Pro12 sits in the middle of a proline-rich stretch of NADPH-dependent 7-cyano-7-deazaguanine reductase, where a strand runs out into a loop. Our starting nanobody surrounds this target residue with three side chains: Leu33 from CDR1, Phe37 from the framework and Trp50 from CDR2. All structures and outcomes here are computational predictions, and none has been tested experimentally.

Target sequence: MKDKQKILEVFPNPQPDRDYTIIHTSPEFTSVCPKTGQPDFAIIDLEYIPDEVCVELKSYKFYLGSYRNDGIYFEAVTNNILNDLVAVLQPRYIKITANWNPRGGISSVVIVEHTK

Starting nanobody: QVQLVESGGGLVQPGGSLRLSCAASGFDYSIGLVAWFRQAPGKEREGVSWLSGKGDDVTYVDSVKDRFTISRHNANNTVYLQMNMLKPEDTAIYYCAALEKLRDGDVIEYKLYWGQGTQVTVSS

Predicted starting complex, target first:
């Protein structure tokens, strides 16, 4: 997990004196179900209010891509993404919403958030 | 301790040029992110230009693109902002900022340090 965090790069918040919300939507996230070995698919929405730094978007793309072959539950991967982004960005506010494709006729949405 | 000192500000006529310098101590530019910000009278600070990533990427805001150039000289630990074709709207206090990556075991934090600023006034 800490190795994936090192993929994330940052740049300085260009408007540090006001709060504003950044939303990045990643529609092609994938990982592997640890029970079945089948791919899982999600739309990942990152919403945050930056403090000192913003996430560099190319590195964020590579960070999400690093989960492609990981066998991990929906709840764990969504929480890991939050924890890594909190550690790197220390944002004023962050929310990750993962909209998982159906498994066995059940659709799942996992929502995690953190306020500084 | 990290200290940043800006110099090179002053009064210049429209169309003129200035070169700002940011000298650093306690910070290694070769491994850090460096930025210039500005604050015009009655306005919030805004980013102007920065070196991001592993030091090869340069970003400029649209209002200064093709007029301003950021550079660094690792031998003297100094970052420069060459400002050409200056306009009255470029009038501001210019700040150097440096991003230090702090490592505490496996935890990574970023700390942004600020200089005290140097005044640039573009007026006839």

Residues are numbered sequentially along each chain, without an antibody numbering scheme. Beyond Pro12, the binder's Glu44 and Arg45 form salt bridges with the target's Arg18 and Asp17. On the other side, CDR3 reaches across the target's Val10, Val53 and Val88 to its N-terminal helix. Each step mutates the binder, starting from the best design so far.

## Step 1: Ile108Pro and Leu112Tyr

In CDR3, Ile108 grazes the target's Gln5, Lys6 and Ala87, while Leu112 rests on Glu52 and hydrogen-bonds to it through the backbone. The predicted result is weaker binding than at the start.

No reliable pose emerges. Proline may constrain the loop, or tyrosine may crowd Glu52. Both are dropped.

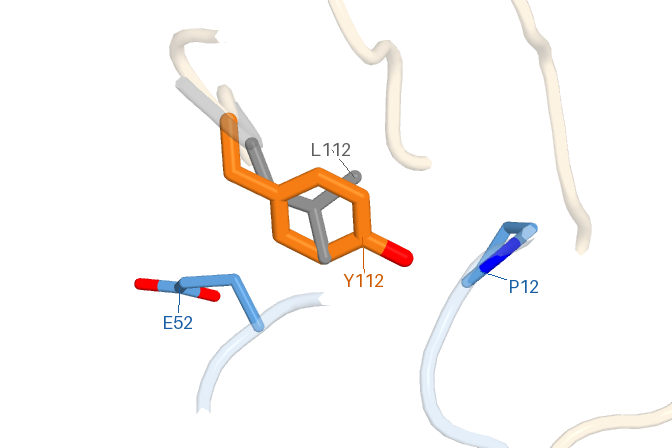
Leu112Tyr near the target's Pro12 and Glu52, with the old side chain gray, the new one orange and target residues blue. Only one of the repeated predictions is pictured each time, with dashes for its possible hydrogen bonds; the text goes by what most predictions agree on, which may be fewer bonds.

## Step 2: Leu33Tyr and Tyr110Phe

Leu33 lies against the target's Phe11 and Pro12, and Tyr110 in CDR3 against Val10 and Val88. The pair is predicted to be favorable for binding.

Both new residues keep those partners. The binder's Leu99 now reaches Val10, and Leu112 reaches Pro12 while losing its hydrogen bond to Glu52. Tyrosine offers proline a flat face and phenylalanine suits two valines, though either could account for the gain. Both carry forward.

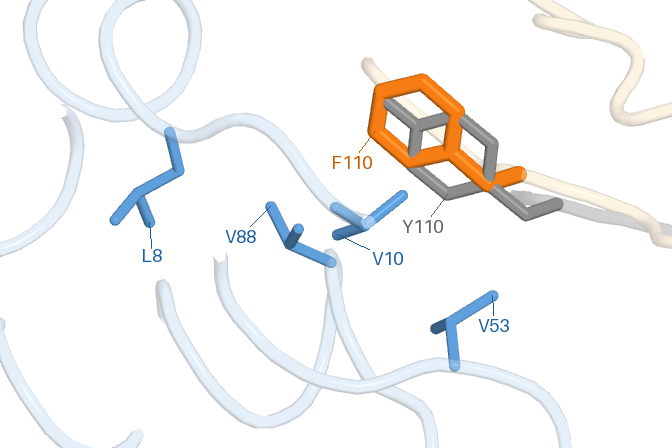
Tyr110Phe among the target's Leu8, Val10, Val53 and Val88.

## Step 3: Leu99Phe and Gly105Val

Leu99, early in CDR3, touches the target's Val10 and Val53, while Gly105 has no lasting contact. Relative to the best design so far, predicted binding deteriorates.

Phe99 trades Val10 for Pro12, which Leu112 no longer touches, and Val105 finds no partner. The ring may displace its neighbor, or the loop may need glycine's flexibility. Neither stays.

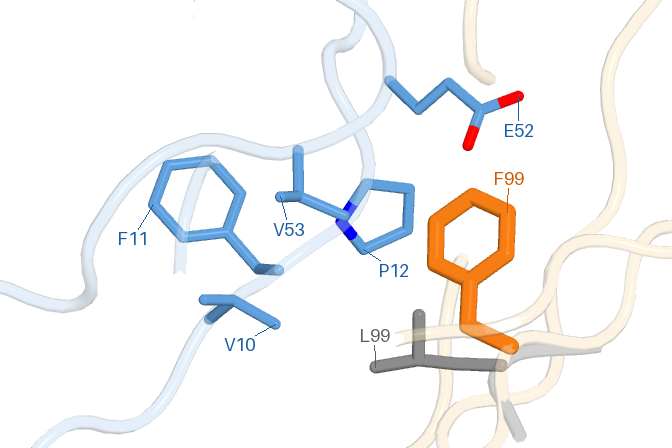
Leu99Phe beside the target's Val10, Phe11, Pro12, Glu52 and Val53.

## Step 4: Asp106Glu and Leu112Pro

Asp106 in CDR3 brushes the target's Lys2 and Gln5, and Leu112 lies on Pro12 and Glu52. In this variant, modelled recognition of the target is far poorer.

It has no dependable pose and is discarded. Proline, which removes a backbone NH and restricts the chain, seems the likelier cause, but the glutamate is not tested alone.

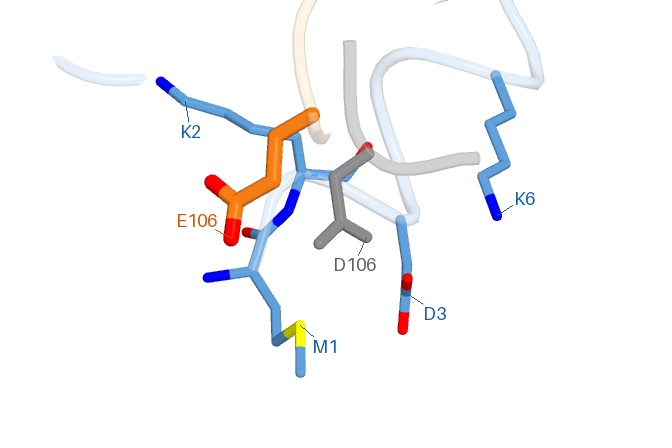
Asp106Glu, laid onto the earlier design's pose, near the target's Met1, Lys2, Asp3 and Lys6.

## Step 5: Tyr33Ser and Phe110Tyr

Tyr33 covers the target's Phe11 and Pro12, and Phe110 covers Val10 and Val88. Following these mutations, the target is expected to be bound about as well as before.

Ser33 only skims Pro12. Tyr110 keeps both valines and adds a hydrogen bond to the backbone of the target's Leu8, which may offset the lost packing. A ring at 33 is apparently dispensable in this combination. The best design so far stands.

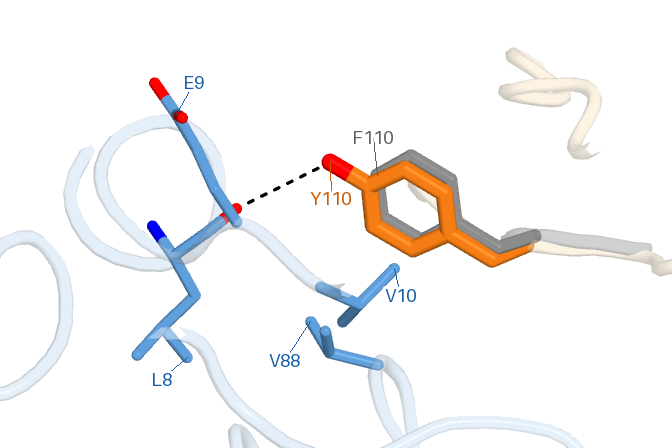
Phe110Tyr with the target's Leu8, Glu9, Val10 and Val88.

## Step 6: Ile108Val

Ile108 now leans on the target's Gln5 and Lys6, with a backbone hydrogen bond to Gln5. The predicted result is improved binding.

Val108 keeps the Lys6 contact, so this single mutation gains without adding a partner. Valine has the same branching with one carbon fewer, and may sit more easily against the helix. It is kept.

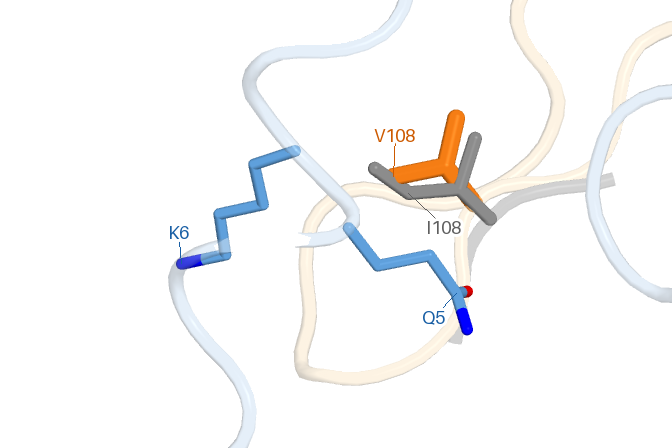
Ile108Val beside the target's Gln5 and Lys6.

## Step 7: Lys101His and Asp106Leu

Lys101 in CDR3 forms a salt bridge with the target's Glu9. Asp106 touches Lys2, close to the like charge of Asp3. The pair is predicted to be unfavorable for binding.

His101 hardly reaches Glu9, and Leu106 only grazes Lys6. Histidine is shorter than lysine and mostly neutral, so the lost salt bridge is a plausible cost. Both are set aside.

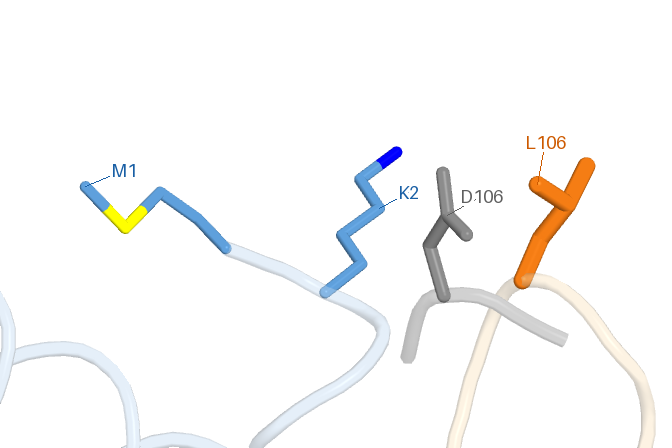
Asp106Leu near the target's Met1 and Lys2.

## Step 8: Leu99Ile and Phe110Met

Leu99 here contacts the target's Val10, Phe11, Pro12 and Val53, and Phe110 contacts Val10 and Val88. Against the best design so far, computed binding declines.

Both replacements keep the same partners, and Val108 picks up Gln5. However, the binder's Trp50 loses its packing on Pro12 and a hydrogen bond it has been making to that residue's backbone. Altered side-chain shapes may shift the fit some distance away. Neither is retained.

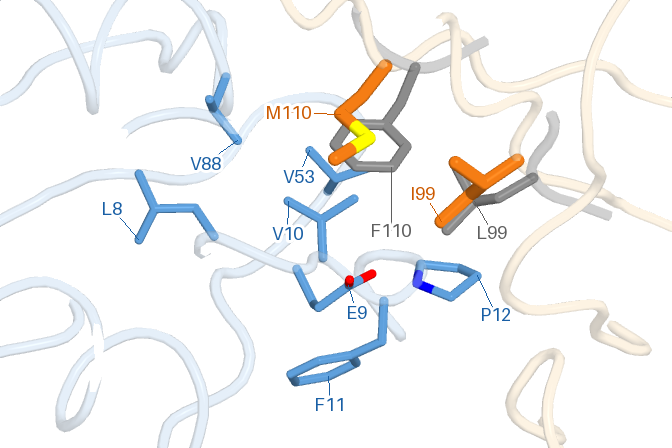
Leu99Ile and Phe110Met along the target's Leu8 to Pro12, with Val53 and Val88.

## Step 9: Asp106Ser

Asp106 still sits against the target's Lys2 and near Asp3. In the serine variant, predicted recognition is essentially intact.

Ser106 makes only glancing contact with Lys2, Asp3, Gln5 and Lys6. Relief from repulsion may balance the lost contact, so the negative charge does not seem essential. Asp106 stays.

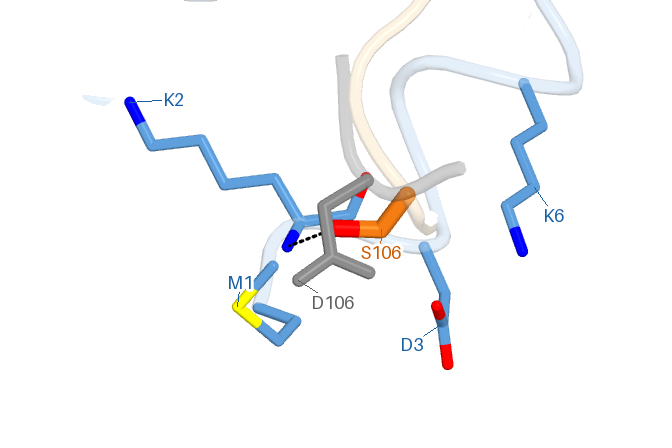
Asp106Ser near the target's Met1, Lys2, Asp3 and Lys6.

## Step 10: Leu102Arg and Glu109Leu

Neither of these CDR3 residues holds a steady contact with the target at this point. Following the two mutations, the target is expected to be bound better than by the best design so far.

The replacements make no steady contact either, although the binder's Arg103 now rests on the target's Lys6. The contacts explain little, and a change in loop shape or net charge may be responsible. Both carry forward.

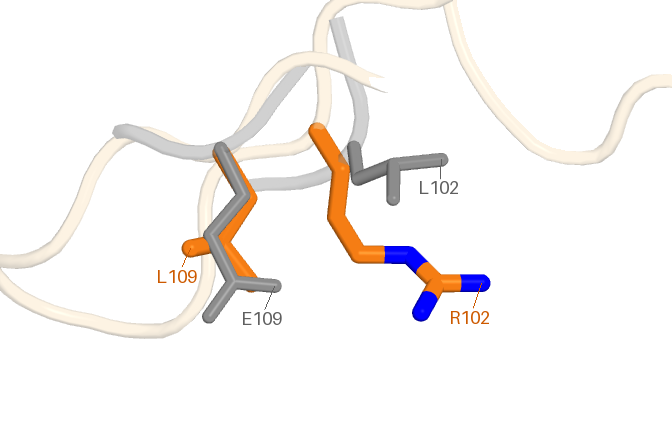
Glu109Leu and Leu102Arg, with no target residue close enough to be drawn.

## Step 11: Asp104Ser and Val107Gly

In CDR3, Asp104 has no lasting partner and Val107 just brushes the target's Gln5. The predicted result is roughly unchanged binding.

Ser104 remains free, and Gly107 skims Lys2, Gln5 and Lys6. The binder's Val108 gains contact with Gln5, and Phe110 with Glu9, to no evident benefit. These positions seem tolerant, and the mutations are not adopted.

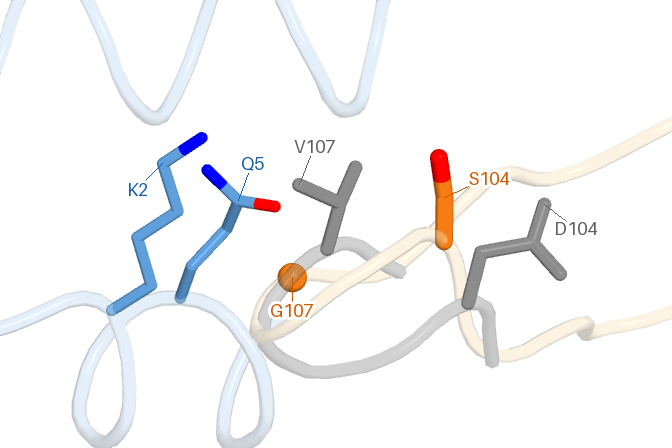
Val107Gly and Asp104Ser near the target's Lys2 and Gln5.

## Step 12: Lys101Leu and Asp106Asn

Lys101 pairs with the target's Glu9, and Asp106 touches Lys2 near Asp3. These mutations are predicted to be unfavorable for binding.

Leu101 loses steady contact, Asn106 keeps Lys2, and the binder's Asp57 comes close to the like-charged Glu56 of the target. As in step 7, the missing salt bridge is a reasonable suspect, but position 106 changes both times. Both are dropped.

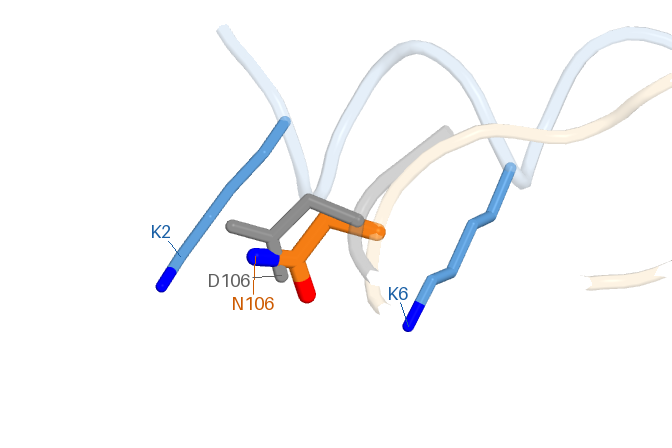
Asp106Asn near the target's Lys2 and Lys6.

## Step 13: Tyr33Lys and Trp50Tyr

Tyr33 lies on the target's Phe11 and Pro12. Trp50 lies on Pro12 and Pro14 and hydrogen-bonds to the Pro12 backbone. Relative to the best design so far, predicted binding deteriorates.

Lys33 forms a salt bridge with Glu9 and a hydrogen bond to the Val10 backbone. Tyr50 and Leu99 both touch Phe11, but Tyr50 keeps only its packing on Pro12, losing Pro14 and the hydrogen bond. The new polar contacts apparently cannot make up for this. Neither mutation stays.

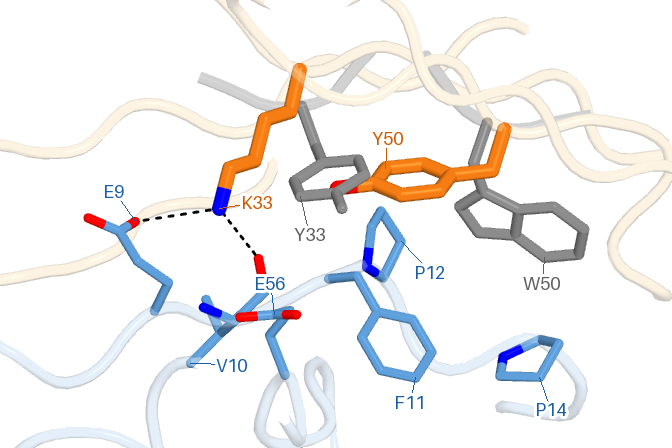
Trp50Tyr and Tyr33Lys beside the target's Glu9 to Pro12, Pro14 and Glu56.

## Step 14: Tyr33Val and Asp106Asn

Tyr33 spans the target's Phe11 and Pro12, while Asp106 meets Lys2. In this variant, computed recognition is much poorer.

Val33 touches only Pro12, and Asn106 holds on to Lys2. Trp50 moves onto Phe11, giving up both packing and hydrogen bond at Pro12. Since serine at 33 was tolerated in step 5, the trouble may be this rearrangement more than the missing ring. The variant is discarded.

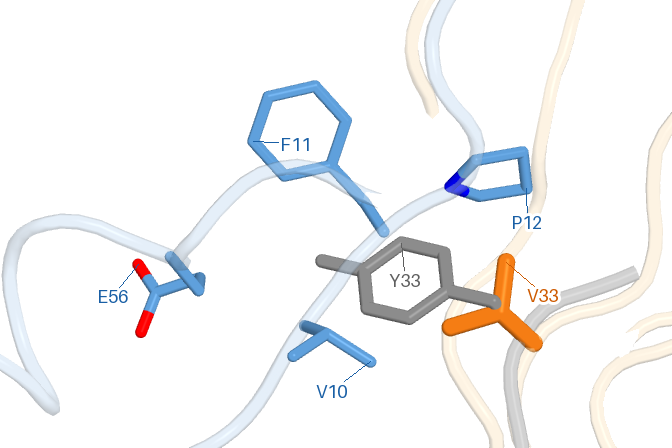
Tyr33Val near the target's Val10, Phe11, Pro12 and Glu56.

## Step 15: Arg103Tyr and Phe110Ile

Arg103 rests on the target's Lys6 despite their like charges, and Phe110 on Val10 and Val88. Following these mutations, the target is expected to be bound about equally well.

Tyr103 touches Gln5 and Lys6 and hydrogen-bonds to Gln5, while Ile110 swaps Val10 for Val53. Leu99 gains Phe11 and Pro12, and Lys101 bonds to the Leu8 backbone, but Val108 loses its hold on Gln5 and Lys6. Gains and losses seem to cancel, and the best design so far stands.

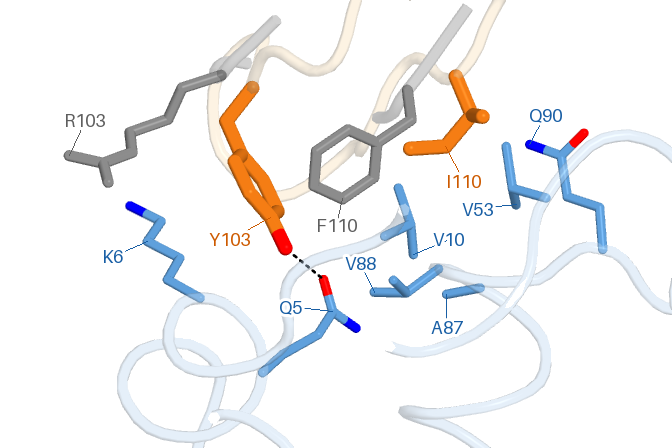
Phe110Ile and Arg103Tyr among the target's Gln5, Lys6, Val10, Val53, Ala87, Val88 and Gln90.

## Step 16: Leu99Ile and Leu112Trp

Leu99 touches the target's Val10, and Leu112 touches Pro12 and Glu52. The predicted result is greatly weakened binding.

No credible pose is found. Ile99 still allowed one in step 8, whereas all three variants that replace Leu112 lack one. That suggests tight limits on shape at 112, though it never changes alone. Both leucines remain.

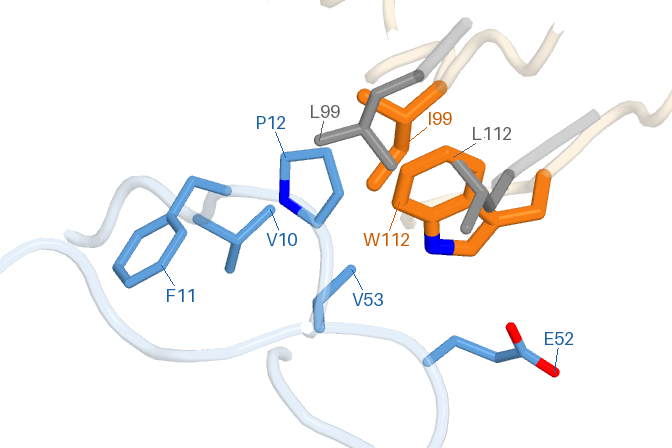
Leu112Trp and Leu99Ile near the target's Val10, Phe11, Pro12, Glu52 and Val53.

## Step 17: Tyr33Lys and Asp106Asn

Tyr33 again starts on the target's Phe11 and Pro12, and Asp106 on Lys2. The combination is predicted to be strongly unfavorable for binding.

Lys33 repeats its bonds to Glu9 and the Val10 backbone, and Asn106 keeps Lys2. Trp50, though unmutated, loses its hydrogen bond to Pro12. That may be the cost, but Asn106 could contribute, as every variant carrying it fares worse. Neither is kept.

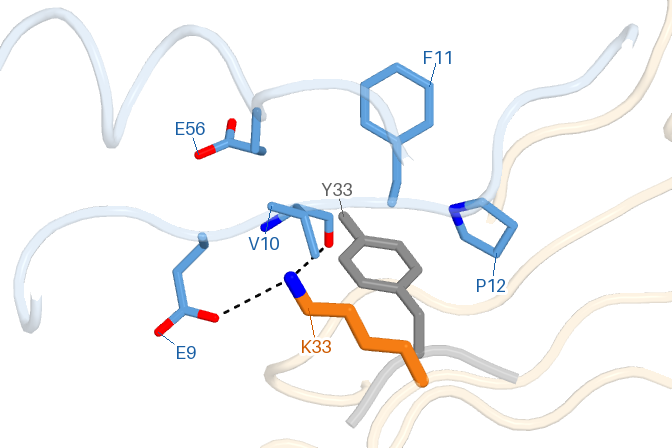
Tyr33Lys beside the target's Glu9 to Pro12 and Glu56.

## Step 18: Tyr33Asp and Ala35Leu

In CDR1, Tyr33 covers the target's Phe11 and Pro12, and Ala35 just reaches Pro12. Against the best design so far, modelled binding falls sharply.

Asp33 only grazes Val10. Leu35 and Leu99 press on Pro12, while Trp50 loses both its interactions there. Leucine may crowd out the tryptophan, and aspartate is probably a poor match for this nonpolar patch. Both are dropped.

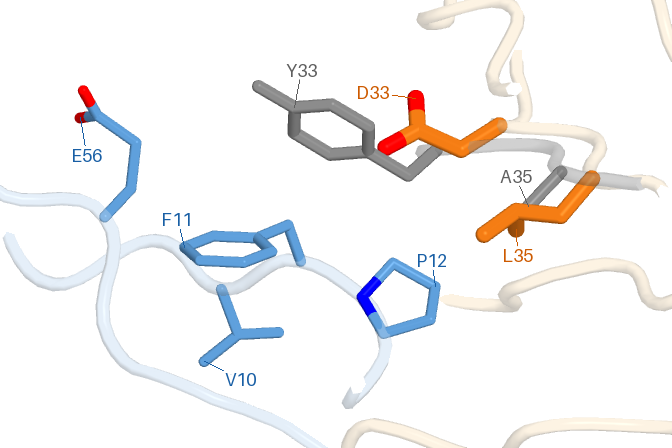
Tyr33Asp and Ala35Leu near the target's Val10, Phe11, Pro12 and Glu56.

## The final design

The best design overall comes from step 10 and carries Leu33Tyr, Leu102Arg, Ile108Val, Glu109Leu and Tyr110Phe. It is predicted to bind far better than the starting nanobody, with a confidently modelled interface.

Final nanobody: QVQLVESGGGLVQPGGSLRLSCAASGFDYSIGYVAWFRQAPGKEREGVSWLSGKGDDVTYVDSVKDRFTISRHNANNTVYLQMNMLKPEDTAIYYCAALEKRRDGDVVLFKLYWGQGTQVTVSS

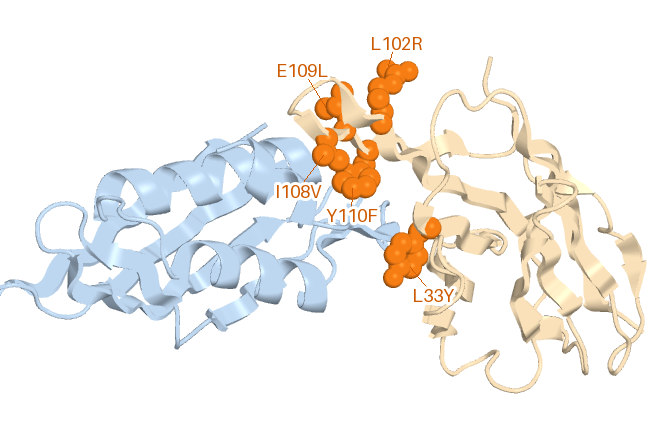
The whole final complex, with the target pale blue, the binder pale orange and side chains that differ from the start as orange spheres.

## What this target wants

The predictions favor a nonpolar cradle around the target's Pro12, built from the binder's Tyr33, Phe37, Trp50 and Leu112. Every modelled pose that loses the hydrogen bond from Trp50 to Pro12 fares worse. The framework adds salt bridges from Glu44 and Arg45 and a backbone hydrogen bond from Gly47 to the target's Pro14, though these positions are never varied.

In CDR3, the predictions favor leucine at 99 against the target's Val10, lysine at 101 for Glu9, a compact valine at 108 against the helix, and a large hydrophobic residue at 110 against Val88. Arg102 and Leu109 help as a pair without steady contact, while 103, 104 and 107 appear more forgiving.

The predictions disfavor proline or large rings at 112, charge or valine at 33, bulk at 35, asparagine at 106 and loss of the lysine at 101. These warnings all come from paired mutations, so each is provisional.